# Side-chain changes in a thioredoxin minibinder

The target is thioredoxin.

Target sequence: MAKIINSNEFVEKVENTKGVVVVDFFATWCGPCKMLGPVFEGVSNEMVDKAEFFKVDIDKSSRIAQKYGIAAVPTMIIFKDGVPVENLAGFMPRENISRKVKAHL

Starting binder sequence: SIERRRLKRQILRKLKILRRRKRIVEKKVKAAGGGAPKRDRDRLRDYRHKVMNLEEFVDMIDNNKPGEFFKQLKPFAEEIIGSP

The two are predicted to dock like this:
Amino acid sequence: MAKIINSNEFVEKVENTKGVVVVDFFATWCGPCKMLGPVFEGVSNEMVDKAEFFKVDIDKSSRIAQKYGIAAVPTMIIFKDGVPVENLAGFMPRENISRKVKAHL
Amino acid sequence: SIERRRLKRQILRKLKILRRRKRIVEKKVKAAGGGAPKRDRDRLRDYRHKVMNLEEFVDMIDNNKPGEFFKQLKPFAEEIIGSP
């Protein structure tokens, strides 16, 4: 299961991590975010040895959301070696997410 | 598809109501500057959240993404449609 991480964990697990890390920025009031959850989990299971997957609650970690310009939820950001390389705004199917992540491996 | 079109119609009708209500409260909050009452700020936030959810649901329906997701989408949308 993709872990929900706070601001301190984000630095360690995303910004200071080599390789591909995918972060799902969500909010508890967001219906489409709830639908994306299982989809995101499916991709994380598909790619367990290739990329790391985390979730961030934008209301609990608002500084991180502001730092990365999160204007809408859900938004996924793909990081490579601690640097954002692609923003994926809105709900999308598993196949689309998998393809985008694989392009950065 | 009849069910998807019916739900989309319900969403769009509620969006029209919510967007109008949002605009009204938004003007009040802007007119008050930084001193808007908490109840007005909370109402504006709530309307923004509901509008954003419904707009995304319309996008999902229009782009033929829901397939089996329609069963999951419908109750979330209906909850907002039935709210004040």
């Amino acid at each position: 299961m993709a872990k929900i991480i706070n601001s301190n964990e984000f630095v360690e697990k995303v910004e200071n991590t080599k390789g591909v890390v995918v972060v799902d920025f969500f909010a508890t009031w967001c219906g489409p975010c709830k639908m994306l959850g299982p989809v995101f989990e499916g991709v994380s299971n598909e790619m367990v040895d290739k990329a790391e997957f985390f979730k961030v609650d934008i209301d609990k970690s608002s500084r991180i959301a502001q730092k990365y310009g999160i204007a809408a939820v859900p938004t996924m950001i793909i990081f490579k070696d601690g640097v954002p390389v692609e923003n994926l705004a809105g709900f999308m199917p598993r196949e689309n997410i998998s393809r985008k992540v694989k392009a950065h491996l | 598809s009849i069910e998807r079109r019916r739900l989309k119609r319900q969403i769009l009708r509620k969006l029209k109501i919510l967007r109008r209500r949002k605009r009204i409260v938004e003007k009040k909050v802007k007119a008050a500057g930084g001193g808007a009452p908490k109840r007005d700020r909370d109402r504006l936030r709530d309307y923004r959240h509901k509008v954003m959810n419904l707009e995304e649901f319309v996008d999902m329906i229009d782009n033929n993404k829901p397939g089996e997701f329609f069963k999951q989408l419908k109750p979330f949308a209906e909850e907002i449609i039935g709210s004040p």

All structures and outcomes here come from computed predictions, not from measurements.

## 1. N53Y

The starting binder is the first baseline. N53Y replaces an asparagine in its helix 2 that hydrogen-bonds to the backbone of target W29 and G31. Predicted binding is reduced. The design cannot be placed reliably on the target, but tyrosine is probably too long to reproduce those bonds.

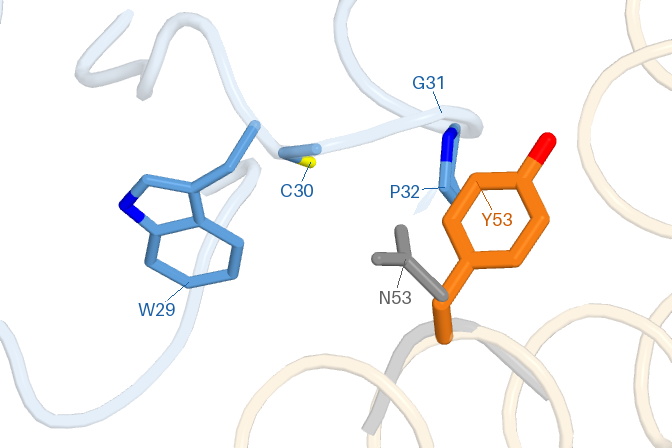
N53Y (old side chain gray, new orange) is overlaid on the baseline pose beside target W29, C30, G31 and P32 (blue). Throughout, dashed lines are the polar contacts of just the one model drawn; the description keeps to bonds found in a majority of the models.

## 2. E56Q

Binder E56, in helix 2, touches target P32 and hydrogen-bonds to the backbone of target F91. Changing it to glutamine brings a predicted loss. The new contacts are uncertain; a neutral amide may be a weaker partner for that backbone than a carboxylate.

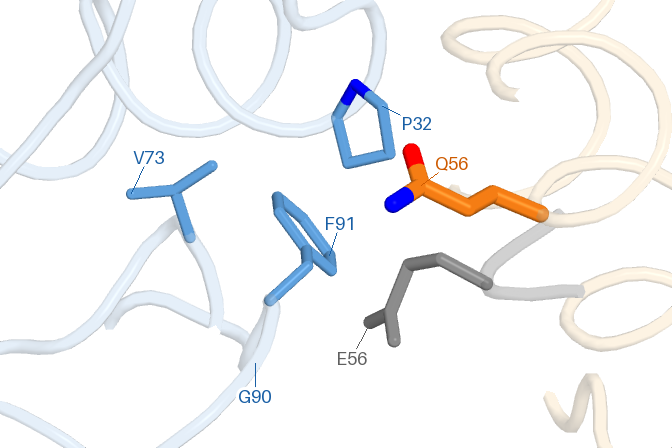
E56Q is shown with target P32, V73, G90 and F91.

## 3. H49W

H49W enlarges a helix 2 side chain that rests against target W29. The change is expected to reduce affinity. No dependable binding arrangement emerges, and one possibility is that the larger, rigid ring fits poorly beside the target's tryptophan.

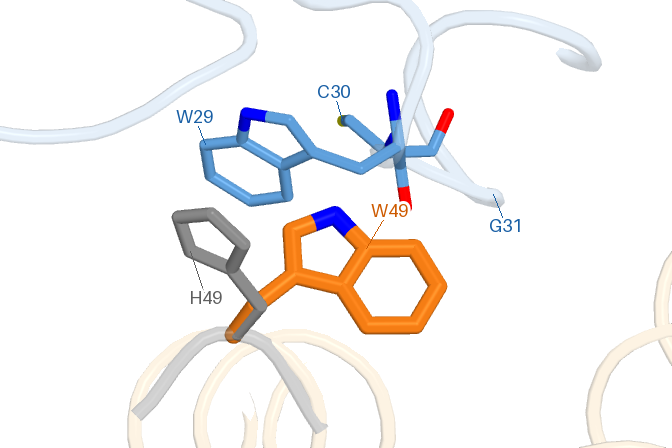
H49W is overlaid on the baseline pose near target W29, C30 and G31.

## 4. H49K and M60Y

Two helix 2 residues change together: H49, beside target W29, becomes lysine, and M60, against target M35 and F91, becomes tyrosine. The result is a predicted loss. Tyrosine may fit that nonpolar patch less readily than flexible methionine, but the geometry is unresolved and either change could be responsible.

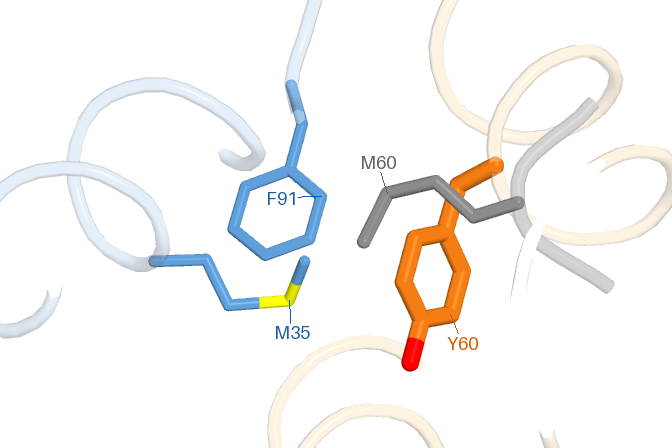
M60Y is shown with target M35 and F91.

## 5. E56T

E56T puts a short, branched residue where the binder's glutamate meets target P32 and the F91 backbone. Predicted binding is reduced. Although its placement is uncertain, threonine probably lacks the reach for these contacts, and it is also less favorable in a helix.

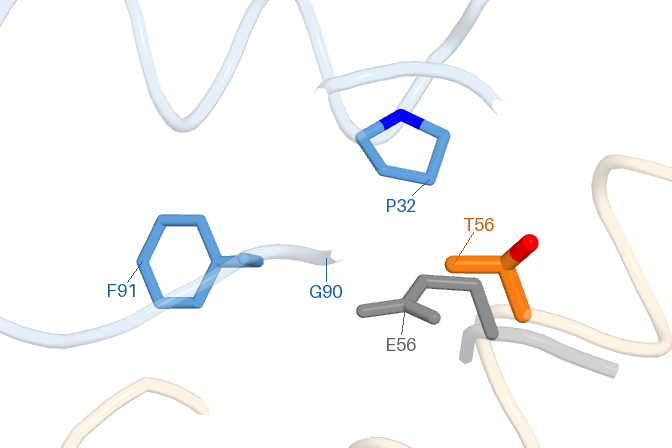
E56T appears beside target P32, G90 and F91.

## 6. M52G

M52G removes a helix 2 side chain that lies against target W29. A predicted loss follows, with no trustworthy model of the complex. Glycine offers no side chain to cover the tryptophan and may also loosen the helix.

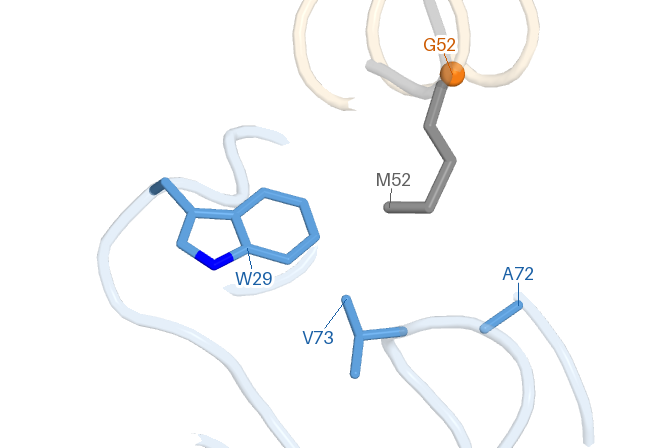
M52G is overlaid on the baseline pose near target W29, A72 and V73.

## 7. N53D, E56Y and M60V

This design alters helix 2 at N53 and E56, which both bond to the target backbone, and at M60, which touches target M35 and F91. The combination is expected to reduce affinity. Its contacts cannot be assigned. Aspartate lacks asparagine's side-chain hydrogen-bond donor, one of several possible causes.

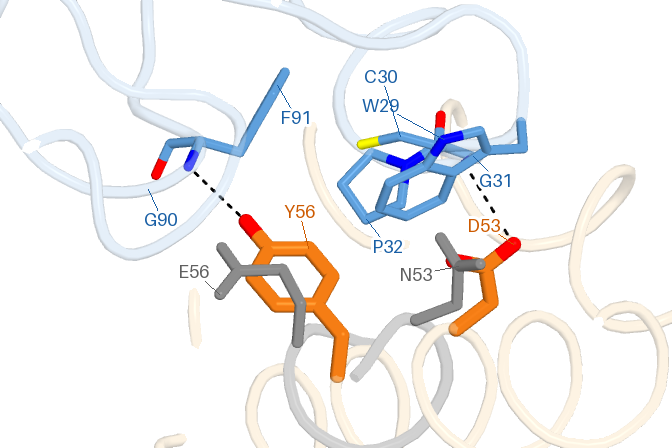
N53D and E56Y are shown with target W29, C30, G31, P32, G90 and F91.

## 8. M60R, K65L and Q72E

Binder M60 meets target M35 and F91, loop residue K65 bonds to the target F91 backbone, and Q72 in helix 3 only grazes target M35. With arginine, leucine and glutamate in their respective places, predicted binding is reduced. The binding mode is unclear; new charges near a nonpolar patch may be costly, though no change is tested alone.

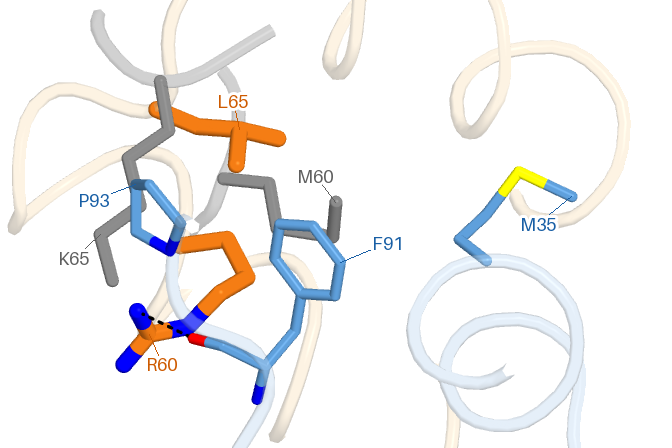
M60R and K65L appear with target M35, F91 and P93.

## 9. M52R and F57T

In helix 2, M52R replaces a contact with target W29, and F57T replaces a ring lying over target G31 and P32. The pair gives a predicted loss. Without a reliable structure, reduced nonpolar coverage at either position is only a plausible explanation.

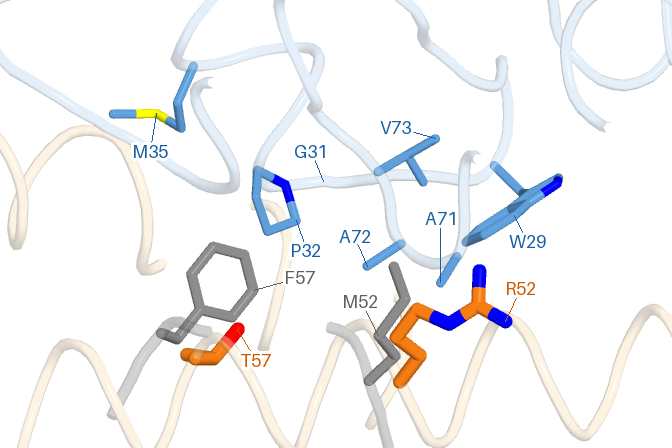
M52R and F57T are shown with target W29, G31, P32, M35, A71, A72 and V73.

## 10. L73H and F76L

In helix 3, L73 touches target M35, while F76 spans target G31, K34 and M35. Together, L73H and F76L are expected to reduce affinity. The complex is poorly defined. Polar histidine may suit the target's methionine less well than leucine does, but F76L could also contribute.

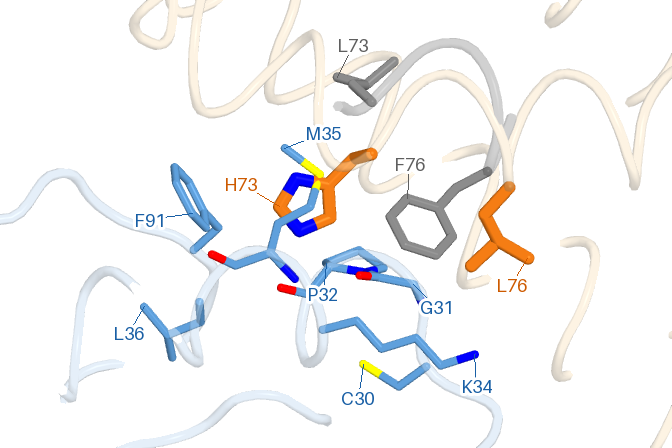
L73H and F76L are overlaid on the baseline pose near target residues including G31, K34 and M35.

## 11. F57L, M60I and Q72V

Branched aliphatic residues replace binder F57 (over target G31 and P32), M60 (against target M35 and F91) and Q72 (at the fringe of target M35). Predicted binding is reduced, so the starting binder remains the baseline. The new contacts are unknown, but the result suggests that nonpolar character is insufficient without a matching shape.

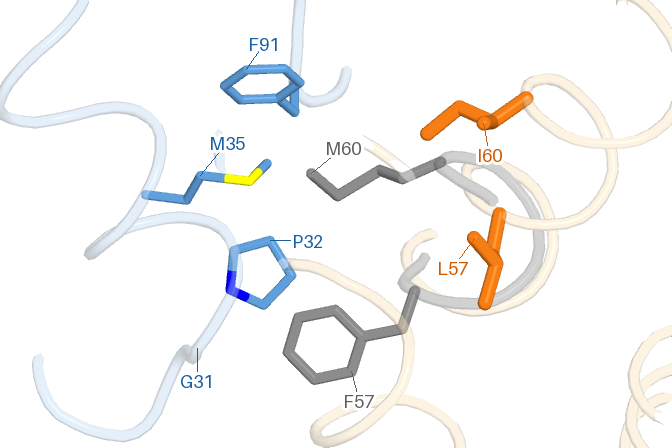
F57L and M60I appear with target G31, P32, M35 and F91.

## 12. E56M, D59R and F76M

E56M replaces the binder's link to target P32 and the F91 backbone. D59R reverses a helix 2 charge that has no persistent target contact, and F76M replaces the ring over target G31, K34 and M35. The outcome is a large predicted gain, and all three changes enter the baseline.

Binder M56 still touches target P32 but makes no backbone bond, M76 retains target G31 and M35, and binder R59 finds no lasting partner. These contacts do not explain the gain, and no single change can be credited.

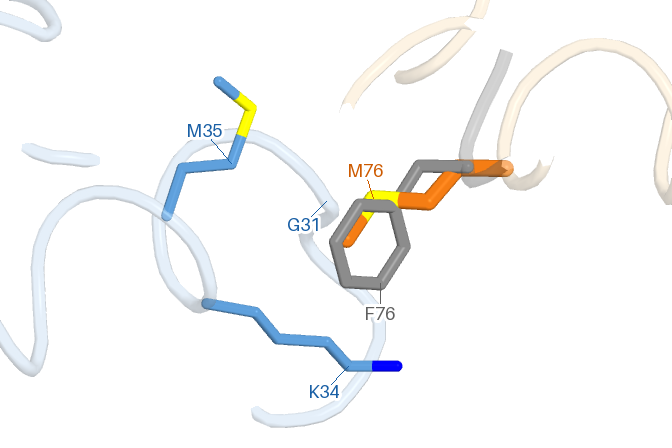
F76M is shown with target G31, K34 and M35.

## 13. K65V

In the current baseline, binder loop residue K65 no longer holds a steady contact with the target. Changing it to valine improves predicted binding, and K65V is carried forward.

V65 sits against target F91. Elsewhere, binder P66 reaches target P93 and binder F69 regains target V39, while binder F57 loses target G31. A compact nonpolar group probably helps settle the loop against the target's aromatic ring.

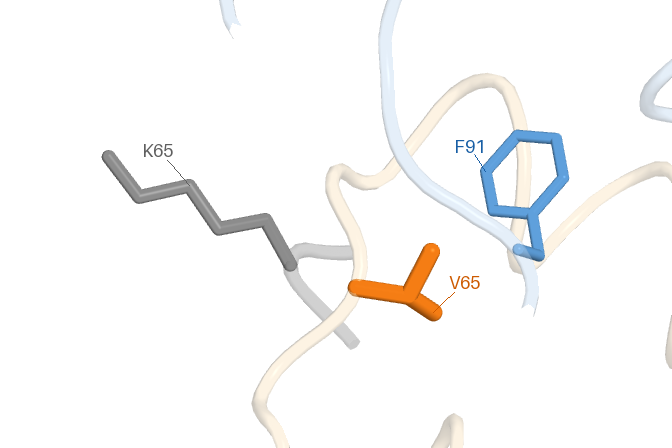
K65V is shown beside target F91.

## 14. V65A

V65A trims the binder valine that touches target F91. This is a predicted loss, and valine stays. Alanine makes no consistent target contact, which supports the inference that this position needs enough nonpolar bulk to reach the ring.

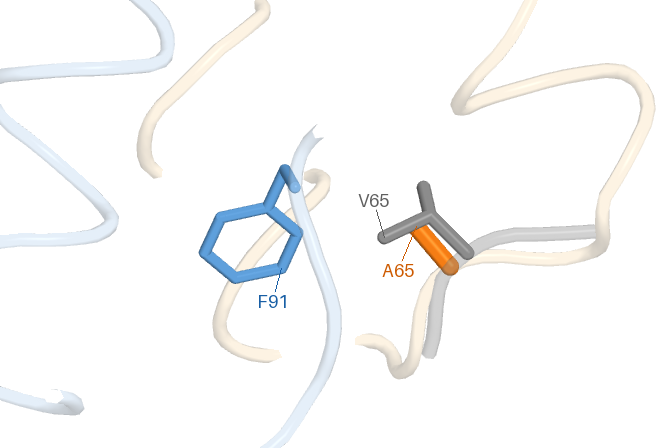
V65A is shown beside target F91.

## 15. H49R and M56E

H49R replaces a binder histidine that now both touches and hydrogen-bonds to target W29. M56E returns glutamate to the position next to target P32. The pair is expected to enhance affinity, and this design becomes the baseline.

R49 lies along target W29 and forms a salt bridge with target D59. E56 contacts target P32 and G90 and restores the bond to the F91 backbone, while binder F57 recovers target G31. Both new polar interactions plausibly help, though their shares cannot be separated.

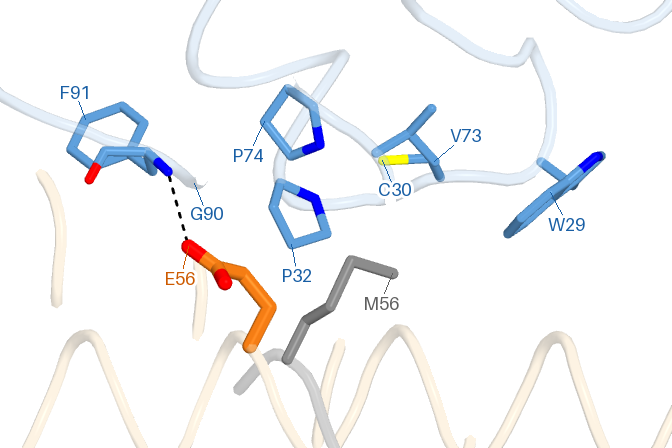
M56E appears with target residues including P32, V73, G90 and F91.

## 16. Q72I

Binder Q72, in helix 3, now rests against target M35. With isoleucine there, predicted binding is essentially unchanged, and the baseline keeps glutamine. I72 touches the same methionine, and binder R59 gains a hydrogen bond to the target F91 backbone without evident benefit. Either side chain seems adequate at position 72.

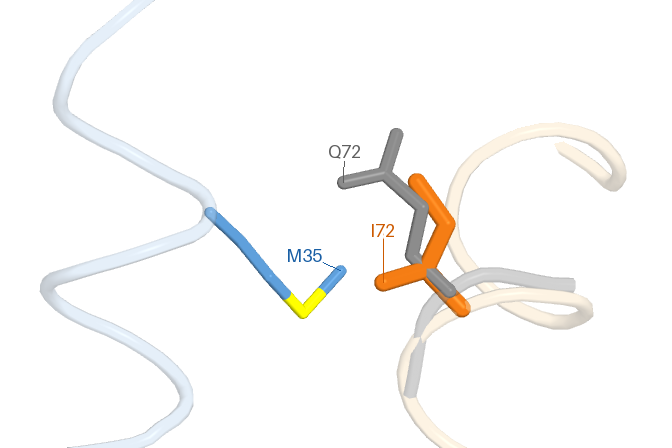
Q72I is shown beside target M35.

## 17. R49L and R59M

Two binder arginines become nonpolar: R49, which engages target W29 and D59, and R59, which has no regular target partner. A large predicted loss results, and neither change is kept.

L49 still touches target W29, but the salt bridge disappears, as does the contact between binder F57 and target G31. The missing bridge is a likely cause, although R59M may matter too.

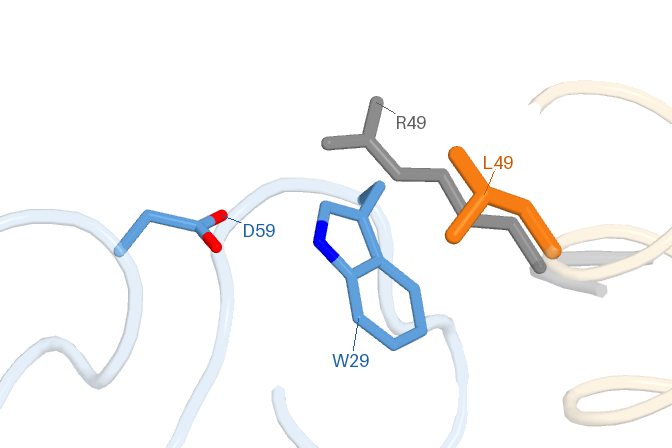
R49L is shown with target W29 and D59.

## 18. R49L and M52W

R49L, at the binder's contact with target W29 and D59, is now paired with M52W, which enlarges a residue touching target W29 and A72. Predicted binding is greatly reduced, and the baseline stands.

L49 keeps target W29 without the salt bridge, and W52 retains only target A72. Binder E56 also loses target G90, and binder F57 loses target G31. Both large losses share R49L, which points to the arginine's importance without isolating it.

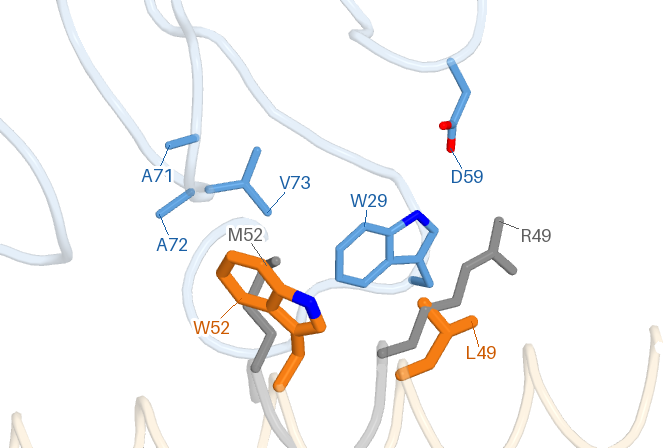
R49L and M52W appear with target W29, D59, A71, A72 and V73.

## The best design and what thioredoxin favors

Design 15 ranks highest, with a large predicted gain over the start. It carries H49R, D59R, K65V and F76M, with the original glutamate at position 56.

Final binder sequence: SIERRRLKRQILRKLKILRRRKRIVEKKVKAAGGGAPKRDRDRLRDYRRKVMNLEEFVRMIDNNVPGEFFKQLKPMAEEIIGSP

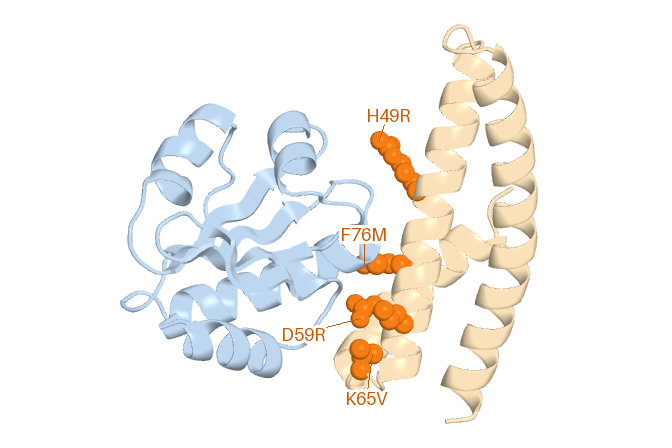
The final complex shows the target in pale blue and the binder in pale orange, with side chains that differ from the start as orange spheres.

The predictions favor a nonpolar binder face supported by well-placed polar groups. Around target W29, they favor arginine at binder position 49, long enough to lie along the ring and pair with target D59, methionine at 52, and asparagine at 53 for backbone hydrogen bonding. Glutamate at 56 reaches the target F91 backbone and outperforms glutamine and threonine, although methionine also appears there in improved designs.

The nonpolar face comprises binder F57 over target G31 and P32, binder M60 and F69 against target M35 and F91, and binder L73 and M76 beside target M35. In the binder loop, valine at 65 is preferred to lysine or alanine, while position 72 accepts glutamine or isoleucine.

Single changes argue against tryptophan at binder position 49, glycine at 52 and tyrosine at 53. More tentatively, since the evidence comes from combined changes, the predictions disfavor giving up the salt bridge at 49 or replacing F57, M60 or L73.